Target, thymidylate kinase from Rhodobacterales: MAGHFITFEGIDGSGKSTQARLLADALRAEGRDVVLTREPGGSKGADEIRRLLLEGDPDRWSAETEILLFTAARRDHLERLIEPALAAGKIVICDRFADSTRMYQGLSRGNLRAKVDALHALMIGREPDLTVLIDMDPATGLTRAKGRNGHEERFEDFGVELQAQMRAGFLALAEEFAPRFRLIDGARDMESVARDVMACLREALA

Starting nanobody, numbered sequentially along the chain: QVQLVESGGGLVQVGGSLRLSCVVSGSSFSDNPVGWYRQAPGKRREMVADIDSDGETMYAGSVKGRFTISRDNAKKTSYLQMNNVKPEDTGVYYCRLDSYEPYWGQGTQVTVSS

A model of the two together, with the target as the first chain:
Amino acid sequence: MAGHFITFEGIDGSGKSTQARLLADALRAEGRDVVLTREPGGSKGADEIRRLLLEGDPDRWSAETEILLFTAARRDHLERLIEPALAAGKIVICDRFADSTRMYQGLSRGNLRAKVDALHALMIGREPDLTVLIDMDPATGLTRAKGRNGHEERFEDFGVELQAQMRAGFLALAEEFAPRFRLIDGARDMESVARDVMACLREALA
Amino acid sequence: QVQLVESGGGLVQVGGSLRLSCVVSGSSFSDNPVGWYRQAPGKRREMVADIDSDGETMYAGSVKGRFTISRDNAKKTSYLQMNNVKPEDTGVYYCRLDSYEPYWGQGTQVTVSS
Repeated sequence: MAGHFITFEGIDGSGKSTQARLLADALRAEGRDVVLTREPGGSKGADEIRRLLLEGDPDRWSAETEILLFTAARRDHLERLIEPALAAGKIVICDRFADSTRMYQGLSRGNLRAKVDALHALMIGREPDLTVLIDMDPATGLTRAKGRNGHEERFEDFGVELQAQMRAGFLALAEEFAPRFRLIDGARDMESVARDVMACLREALA
Repeated sequence: QVQLVESGGGLVQVGGSLRLSCVVSGSSFSDNPVGWYRQAPGKRREMVADIDSDGETMYAGSVKGRFTISRDNAKKTSYLQMNNVKPEDTGVYYCRLDSYEPYWGQGTQVTVSS
């Protein structure tokens, strides 16, 4: 039986990493063979490139250079981990993939989407079978984090407008690629979101 | 080889506080999410709190507002601060690191007494 490639997408603070792990746990409890991974990274070469992307100031690289570095990391990740796992019939769950590059580099940095798509077609070629978009209102995420312990746990109020732009971009992408996207409301308790994610996966892979 | 060692468990009064620690060795700690799970007597292990590599946190509904997860990447350590504890918080607490596969600690017992 062929493997299944599942990606998680969403703005920061949406809980997508947690939900990807909970889905992997639930599938493993059902006896499925699951590989859980994330981008940038997931292979030795991709992890090295991840460090180049994440070190230093936010403007260390031009948008075009970031697109190249993300795509290179993704290429190595595919060759070393994702494609072999899929060929072995495994479920691959990946926290972020090409849709993140389409949004964070393609939308917000001078209309670079066409360059992202061209490189993807040339060097990557793979799309997910299912993309789970964990949607979150940026203000709700900040509110839920702020008051619990008297801490200021979030620094995102200066970035709320950027997060709103990225949220809108992901929602538009979900319409563009509607057949593979499933939208899940992330502004609920962790357990309710996880149940909907599993239901969504069962429906899509039936 | 990846090792996770929990500590800080023990006896605590209802309404009290306790801080658990999980020290990780043999892995790229800072690149990977850390979770805290608990297993109450006669129950399945459940996720209590989670913190990803960027510091974003999630909590089970049963502990929301009372527990705080944090991480110190320099010390390769995750903390679970447990405040206003209740009898139902009694159990063995495990930390978990997700790299390419899950790694678990041996667990630390927390007992909440009235």

All structures here are computed, and every change in binding is a prediction rather than a measurement.

## Trial 1

What does Y100R/P102E in CDR3 do to the starting design? Predicted affinity increases. Tyr100 lies against the target's Gly42 and Leu81, whereas Arg100 runs along Gly42, Ser43 and Lys44 and forms a salt bridge with Asp47. Glu102 replaces proline's simple contact with target Arg28 by a salt bridge, though it sits near the like-charged Asp25. Charge pairing plausibly helps, but neither swap is tested alone. This design becomes the parent, the running best on which the next trial builds.

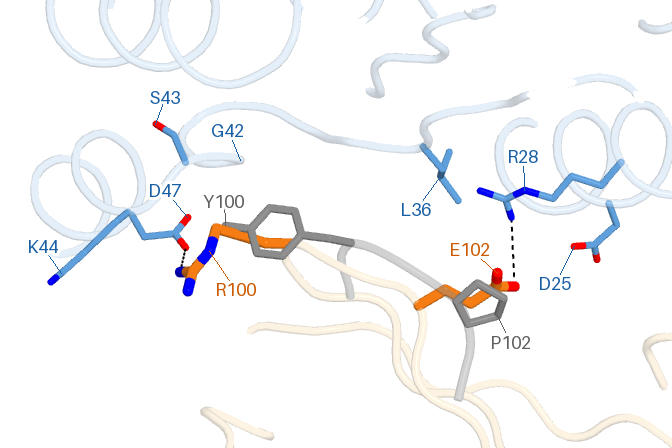
Y100R/P102E near target Asp47 and Arg28, with old side chains gray, new ones orange and target residues blue. In every panel, a dashed line is a polar contact in that particular model; the text goes by what most predictions agree on, which may be fewer bonds.

## Trial 2

How does D98Y in CDR3 fare? The variant is a better predicted binder. Asp98 forms a salt bridge with target Arg21; tyrosine gives that up but still rests against the arginine and also reaches Leu36. Binder Asp50 already pairs with Arg21, so a broad ring may be worth more than another charge. Tyr98 is carried forward.

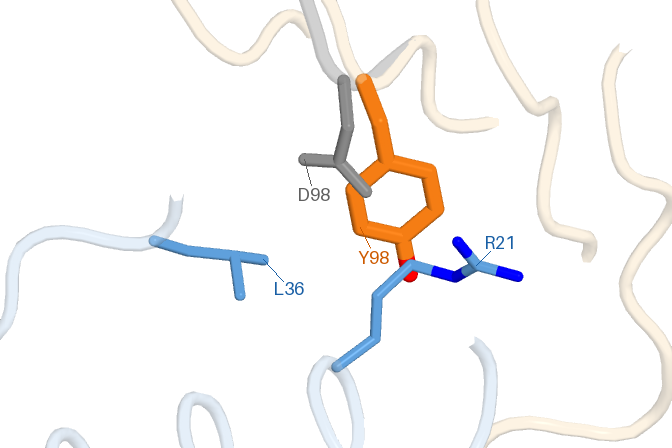
D98Y beside target Arg21 and Leu36.

## Trial 3

What follows from D54I/R96H, in CDR2 and CDR3? Predicted affinity decreases sharply. Asp54 has no stable contact, while isoleucine meets target Asp12. Histidine loses Arg96's salt bridge with target Asp25 and only grazes Arg21, and binder Tyr98 shifts from Arg21 toward Leu36 and Thr37. The lost bridge is a likely cost, though the swaps are not separated. The parent stays.

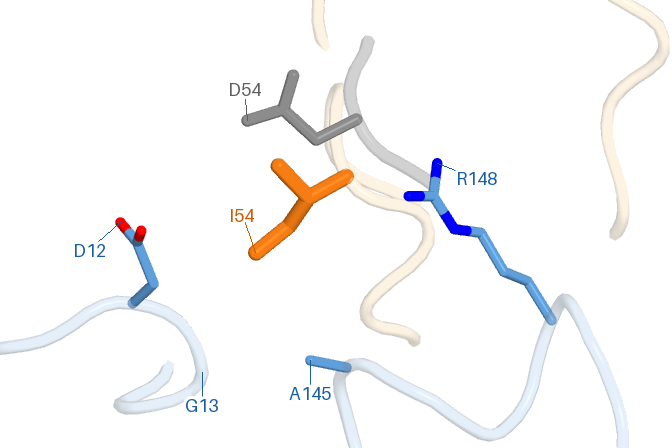
D54I near target Asp12, Gly13 and Ala145.

## Trial 4

What happens with D31Y in CDR1? It makes a poorer predicted binder and is dropped. Asp31 hydrogen-bonds through its backbone to target Arg38, whereas tyrosine bonds to Glu55 instead. With target Arg38 and Arg50 nearby, an acid may suit this spot better than a neutral ring.

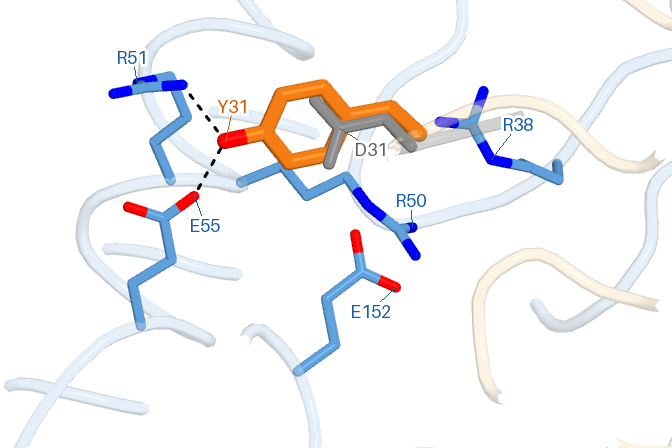
D31Y among target Arg38, Arg50 and Glu55.

## Trial 5

What is the effect of D50Y in CDR2? Predicted affinity falls steeply, so the parent remains. Asp50 sits against target Thr18, hydrogen-bonds to it and forms a salt bridge with Arg21. The variant cannot be placed reliably, so its contacts are unknown, but a bulky, uncharged ring probably fits this polar site badly.

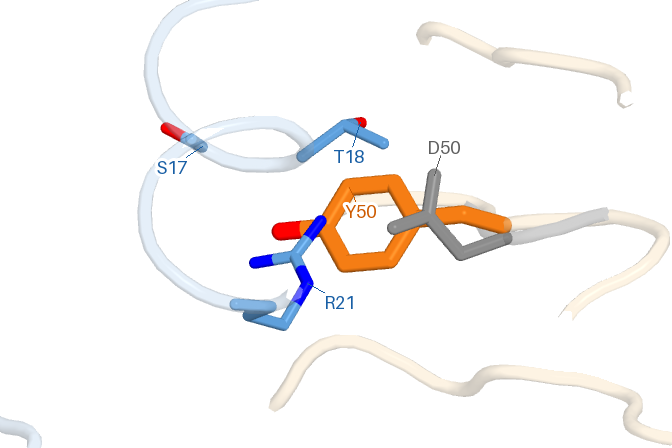
D50Y laid onto the parent's pose, beside target Thr18 and Arg21.

## Trial 6

Where does S28N/D52E, in CDR1 and CDR2, lead? Predicted affinity increases, and both swaps enter the parent. Neither serine nor asparagine at 28 keeps a stable contact, and both acids at 52 form a salt bridge with target Arg21. Glutamate's longer reach might ease that pairing, but the contacts do not explain the gain.

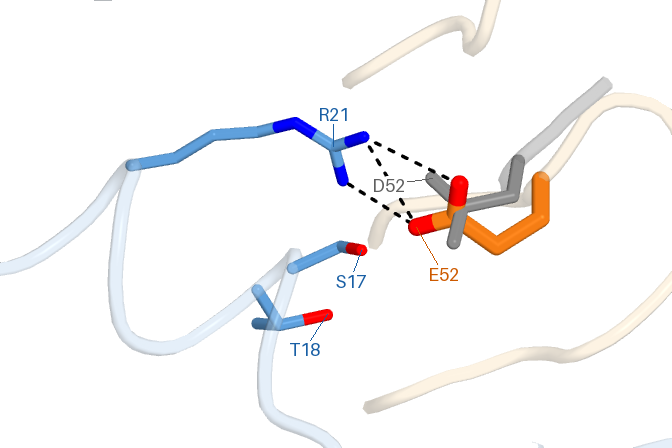
D52E near target Ser17, Thr18 and Arg21.

## Trial 7

How does CDR3 respond to Y98N/R100Y? The result is a much poorer predicted binder, and is set aside. Asn98 still touches target Arg21, with a smaller side chain than tyrosine. Tyr100 keeps Gly42 but loses arginine's contacts with Ser43 and Lys44 and its salt bridge with Asp47. Either swap could contribute.

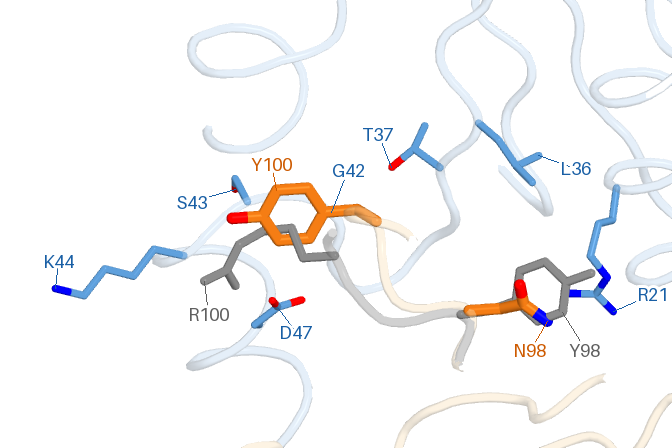
Y98N/R100Y near target Arg21, Gly42 and Asp47.

## Trial 8

What does D50E do? Predicted affinity decreases, and Asp50 stays. Glutamate keeps both the hydrogen bond to target Thr18 and the salt bridge with Arg21. Elsewhere, however, binder Asp31 loses its bond to Arg38, and framework Tyr37 fits less closely against target Asp25. The extra length may nudge the nanobody out of position, suggesting that size matters here as well as charge.

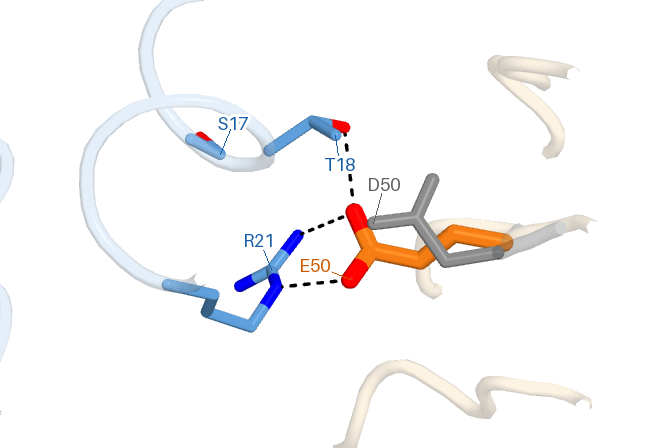
D50E beside target Thr18 and Arg21.

## Trial 9

What comes of E52D/Y98D, which restores two starting residues? Predicted affinity drops a long way, and the parent is unchanged. Asp52 now only brushes target Ser17, losing glutamate's salt bridge with Arg21, while Asp98 takes up a bridge to that arginine in place of the ring's contact. Which residue pairs with Arg21 seems to matter, although both swaps may play a part.

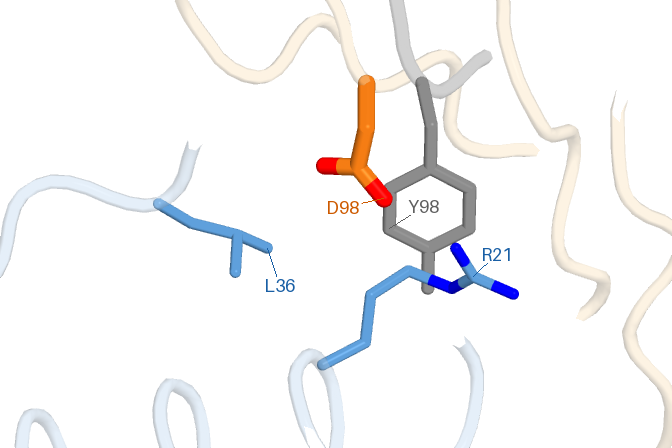
Y98D near target Arg21 and Leu36.

## Trial 10

How does E56S in CDR2 compare with the parent? Predicted affinity is about the same, and the swap is not adopted. Glu56 hydrogen-bonds to the backbone of target Gly13 and lies against Arg144 and Ala145; serine keeps only Ala145. Binder Asp31 meanwhile gains salt bridges with Arg38 and Arg50. Either these compensate or Glu56 contributes little.

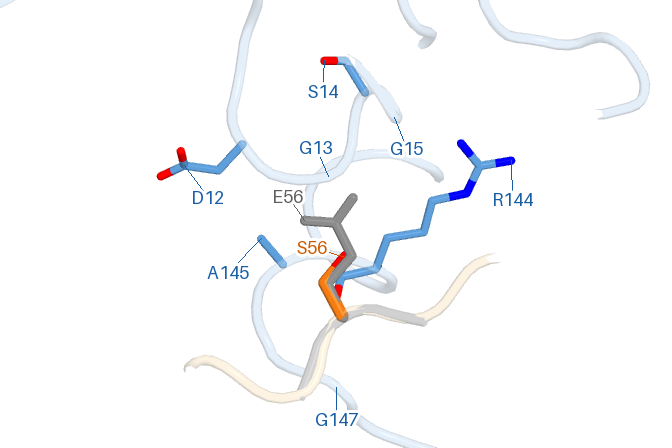
E56S near target Gly13, Arg144 and Ala145.

## Trial 11

What does D31I/Y59W, in CDR1 and CDR2, bring? This is a poorer predicted binder, so neither swap is kept. Ile31 preserves the backbone hydrogen bond to target Arg38, and Trp59, like tyrosine, only skims Met190. The contacts leave the decline unexplained, though removing an acid near target arginines would fit the D31Y result.

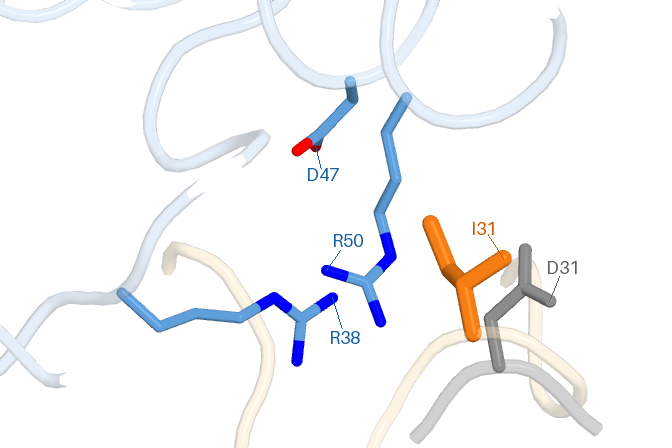
D31I near target Arg38, Asp47 and Arg50.

## Trial 12

What happens with M58N in CDR2? Predicted affinity is essentially unchanged, and the parent keeps methionine. Met58 rests against target Thr18, Arg144 and Met190. The shorter asparagine touches only Thr18 but hydrogen-bonds to it, perhaps offsetting the lost packing.

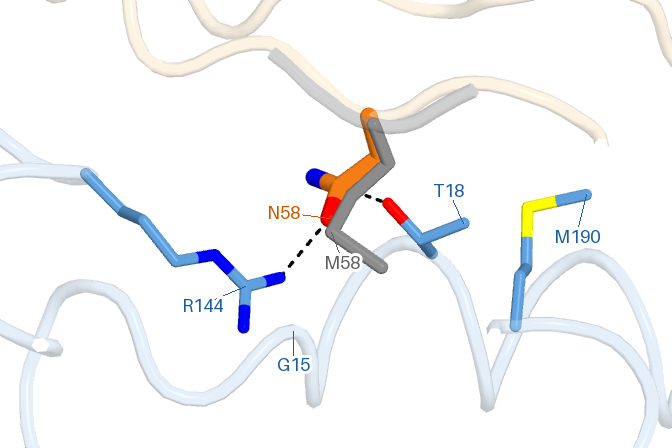
M58N among target Thr18, Arg144 and Met190.

## Trial 13

How does D50S/E56W fare? Predicted affinity decreases greatly, and the pair is discarded. Ser50 still hydrogen-bonds to target Thr18 but loses aspartate's close fit there and its salt bridge with Arg21. Trp56 spreads across Gly13, Gly15, Arg144 and Ala145 without glutamate's bond to the Gly13 backbone. The other results at 50 make serine a likely culprit, but tryptophan is not tested alone.

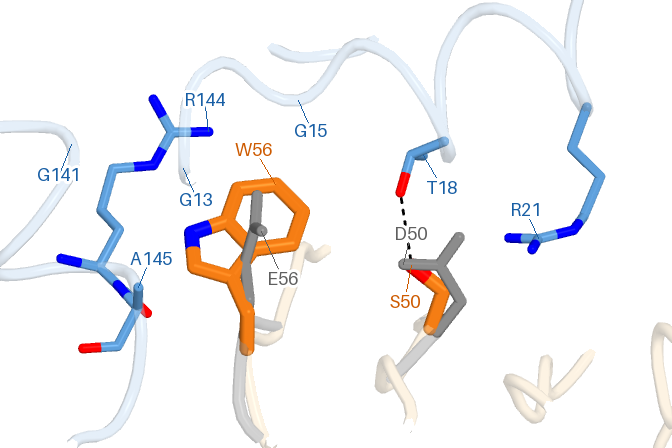
D50S/E56W near target Thr18, Arg21, Gly13 and Arg144.

## Trial 14

What is the outcome of E52D/R100H? The variant is a far poorer predicted binder and is not kept. Asp52 again misses target Arg21, this time with no stable contact at all. His100 only grazes Gly42, giving up arginine's contacts with Ser43, Lys44 and Asp47. Both replacements are shorter and may simply fail to reach their partners.

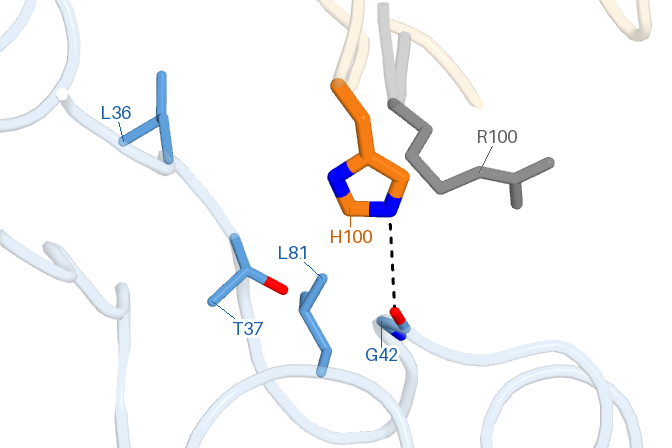
R100H near target Gly42 and Leu81, with the parent laid onto the variant's pose.

## Trial 15

What does D50E/Y98D do? Predicted affinity falls heavily, leaving the parent in place. Glu50 retains the bonds to target Thr18 and Arg21, while Asp98 trades the ring's packing against Arg21 for a salt bridge. D50E alone costs less, which suggests that losing Tyr98 adds to the damage, in agreement with trial 2.

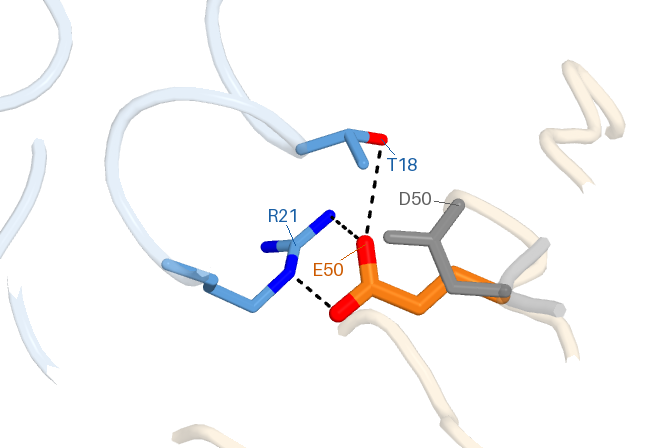
D50E beside target Thr18 and Arg21.

## Trial 16

What follows from R100Y/E102P, which reverses trial 1? It gives a much poorer predicted binder, and the parent stands. Tyr100 hydrogen-bonds to target Asp47 and the backbone of Ser43, but cannot form arginine's salt bridge. Pro102 makes only glancing contact with Arg28, where glutamate has a salt bridge. The new hydrogen bonds apparently cannot replace the lost charge pairs.

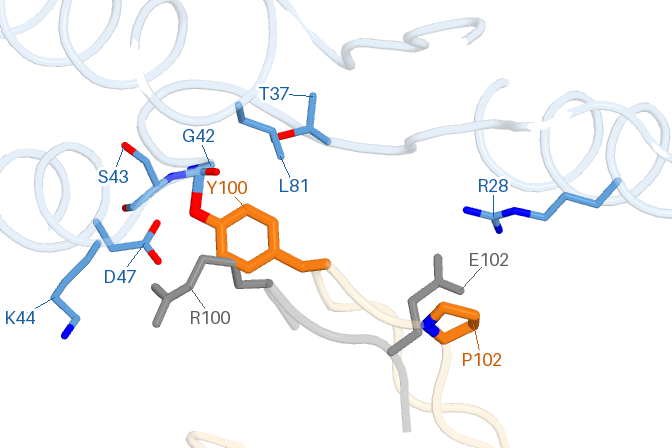
R100Y/E102P near target Ser43, Asp47 and Arg28.

## Trial 17

How does E56Q compare? Predicted affinity holds about level, and Glu56 is retained. Glutamine keeps the hydrogen bond to the target's Gly13 backbone and the contact with Ala145, but no longer lies against Arg144. Together with E56S, this suggests that the position does not need a charge.

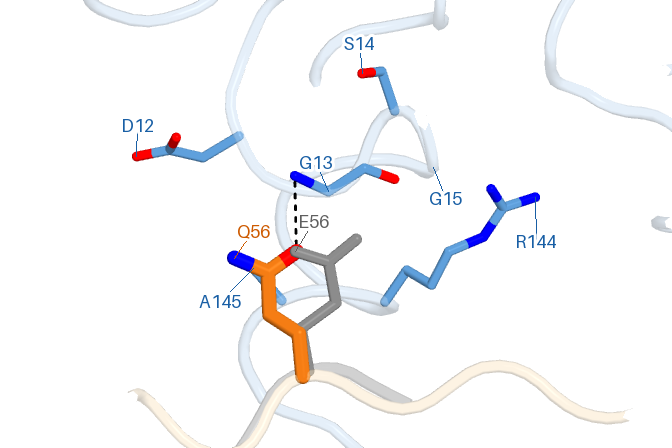
E56Q near target Gly13, Arg144 and Ala145.

## Trial 18

What results from P33I/E52T, in CDR1 and CDR2? Predicted affinity decreases markedly, and neither swap is kept. Pro33 sits against target Arg21, whereas isoleucine only brushes it and Ser17. Thr52 loses glutamate's salt bridge and merely skims Ser17. Both swaps loosen contact with the same arginine, a plausible cause that cannot be pinned on either alone.

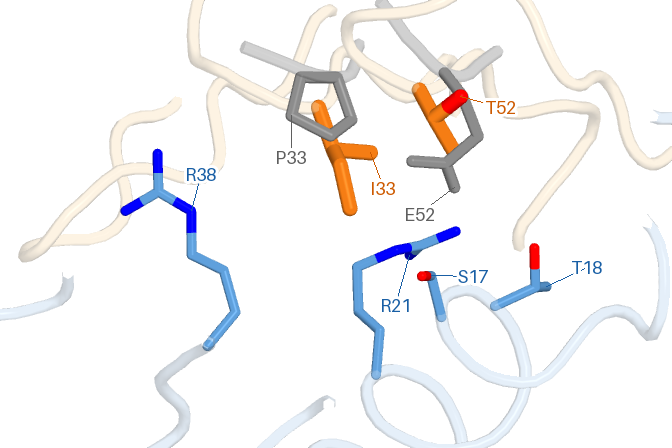
P33I/E52T near target Ser17 and Arg21.

## What this target wants

The best design comes from trial 6. It carries S28N/D52E/D98Y/Y100R/P102E and is a far better predicted binder than the start, with a confidently modelled interface.

Final sequence: QVQLVESGGGLVQVGGSLRLSCVVSGSNFSDNPVGWYRQAPGKRREMVADIESDGETMYAGSVKGRFTISRDNAKKTSYLQMNNVKPEDTGVYYCRLYSREEYWGQGTQVTVSS

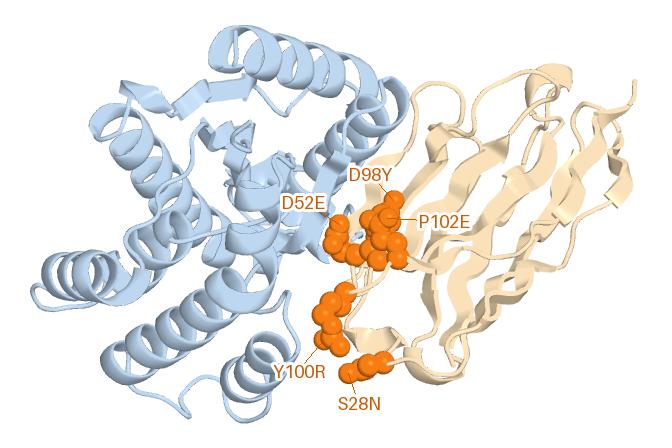
The final complex, with the target pale blue, the binder pale orange and side chains that differ from the start as orange spheres.

The predictions favor a binder that surrounds target Arg21 with both charge and shape. They point to a short acid at binder position 50, which also bonds to Thr18, and to tyrosine at 98 lying against the arginine. Glu52 and Pro33 complete this cluster, though they are changed only alongside other swaps.

Further out, the predictions favor opposite charges in CDR3: Arg96 for target Asp25, Arg100 for Asp47 and Glu102 for Arg28, again on evidence from paired swaps. Aspartate is preferred at binder position 31, near target Arg38. Framework Tyr37, Met47 and Gly61 meet target Asp25, Leu22 and Glu191 respectively, but are untested. There is some freedom at 56, which accepts serine or glutamine, and at 58, which accepts asparagine.

The predictions argue against a larger or uncharged side chain at 50, a shorter one at 52, a bulky neutral one at 31, and removing the CDR3 charge pairs. They also disfavor an acid in place of Tyr98, even though it forms a salt bridge of its own.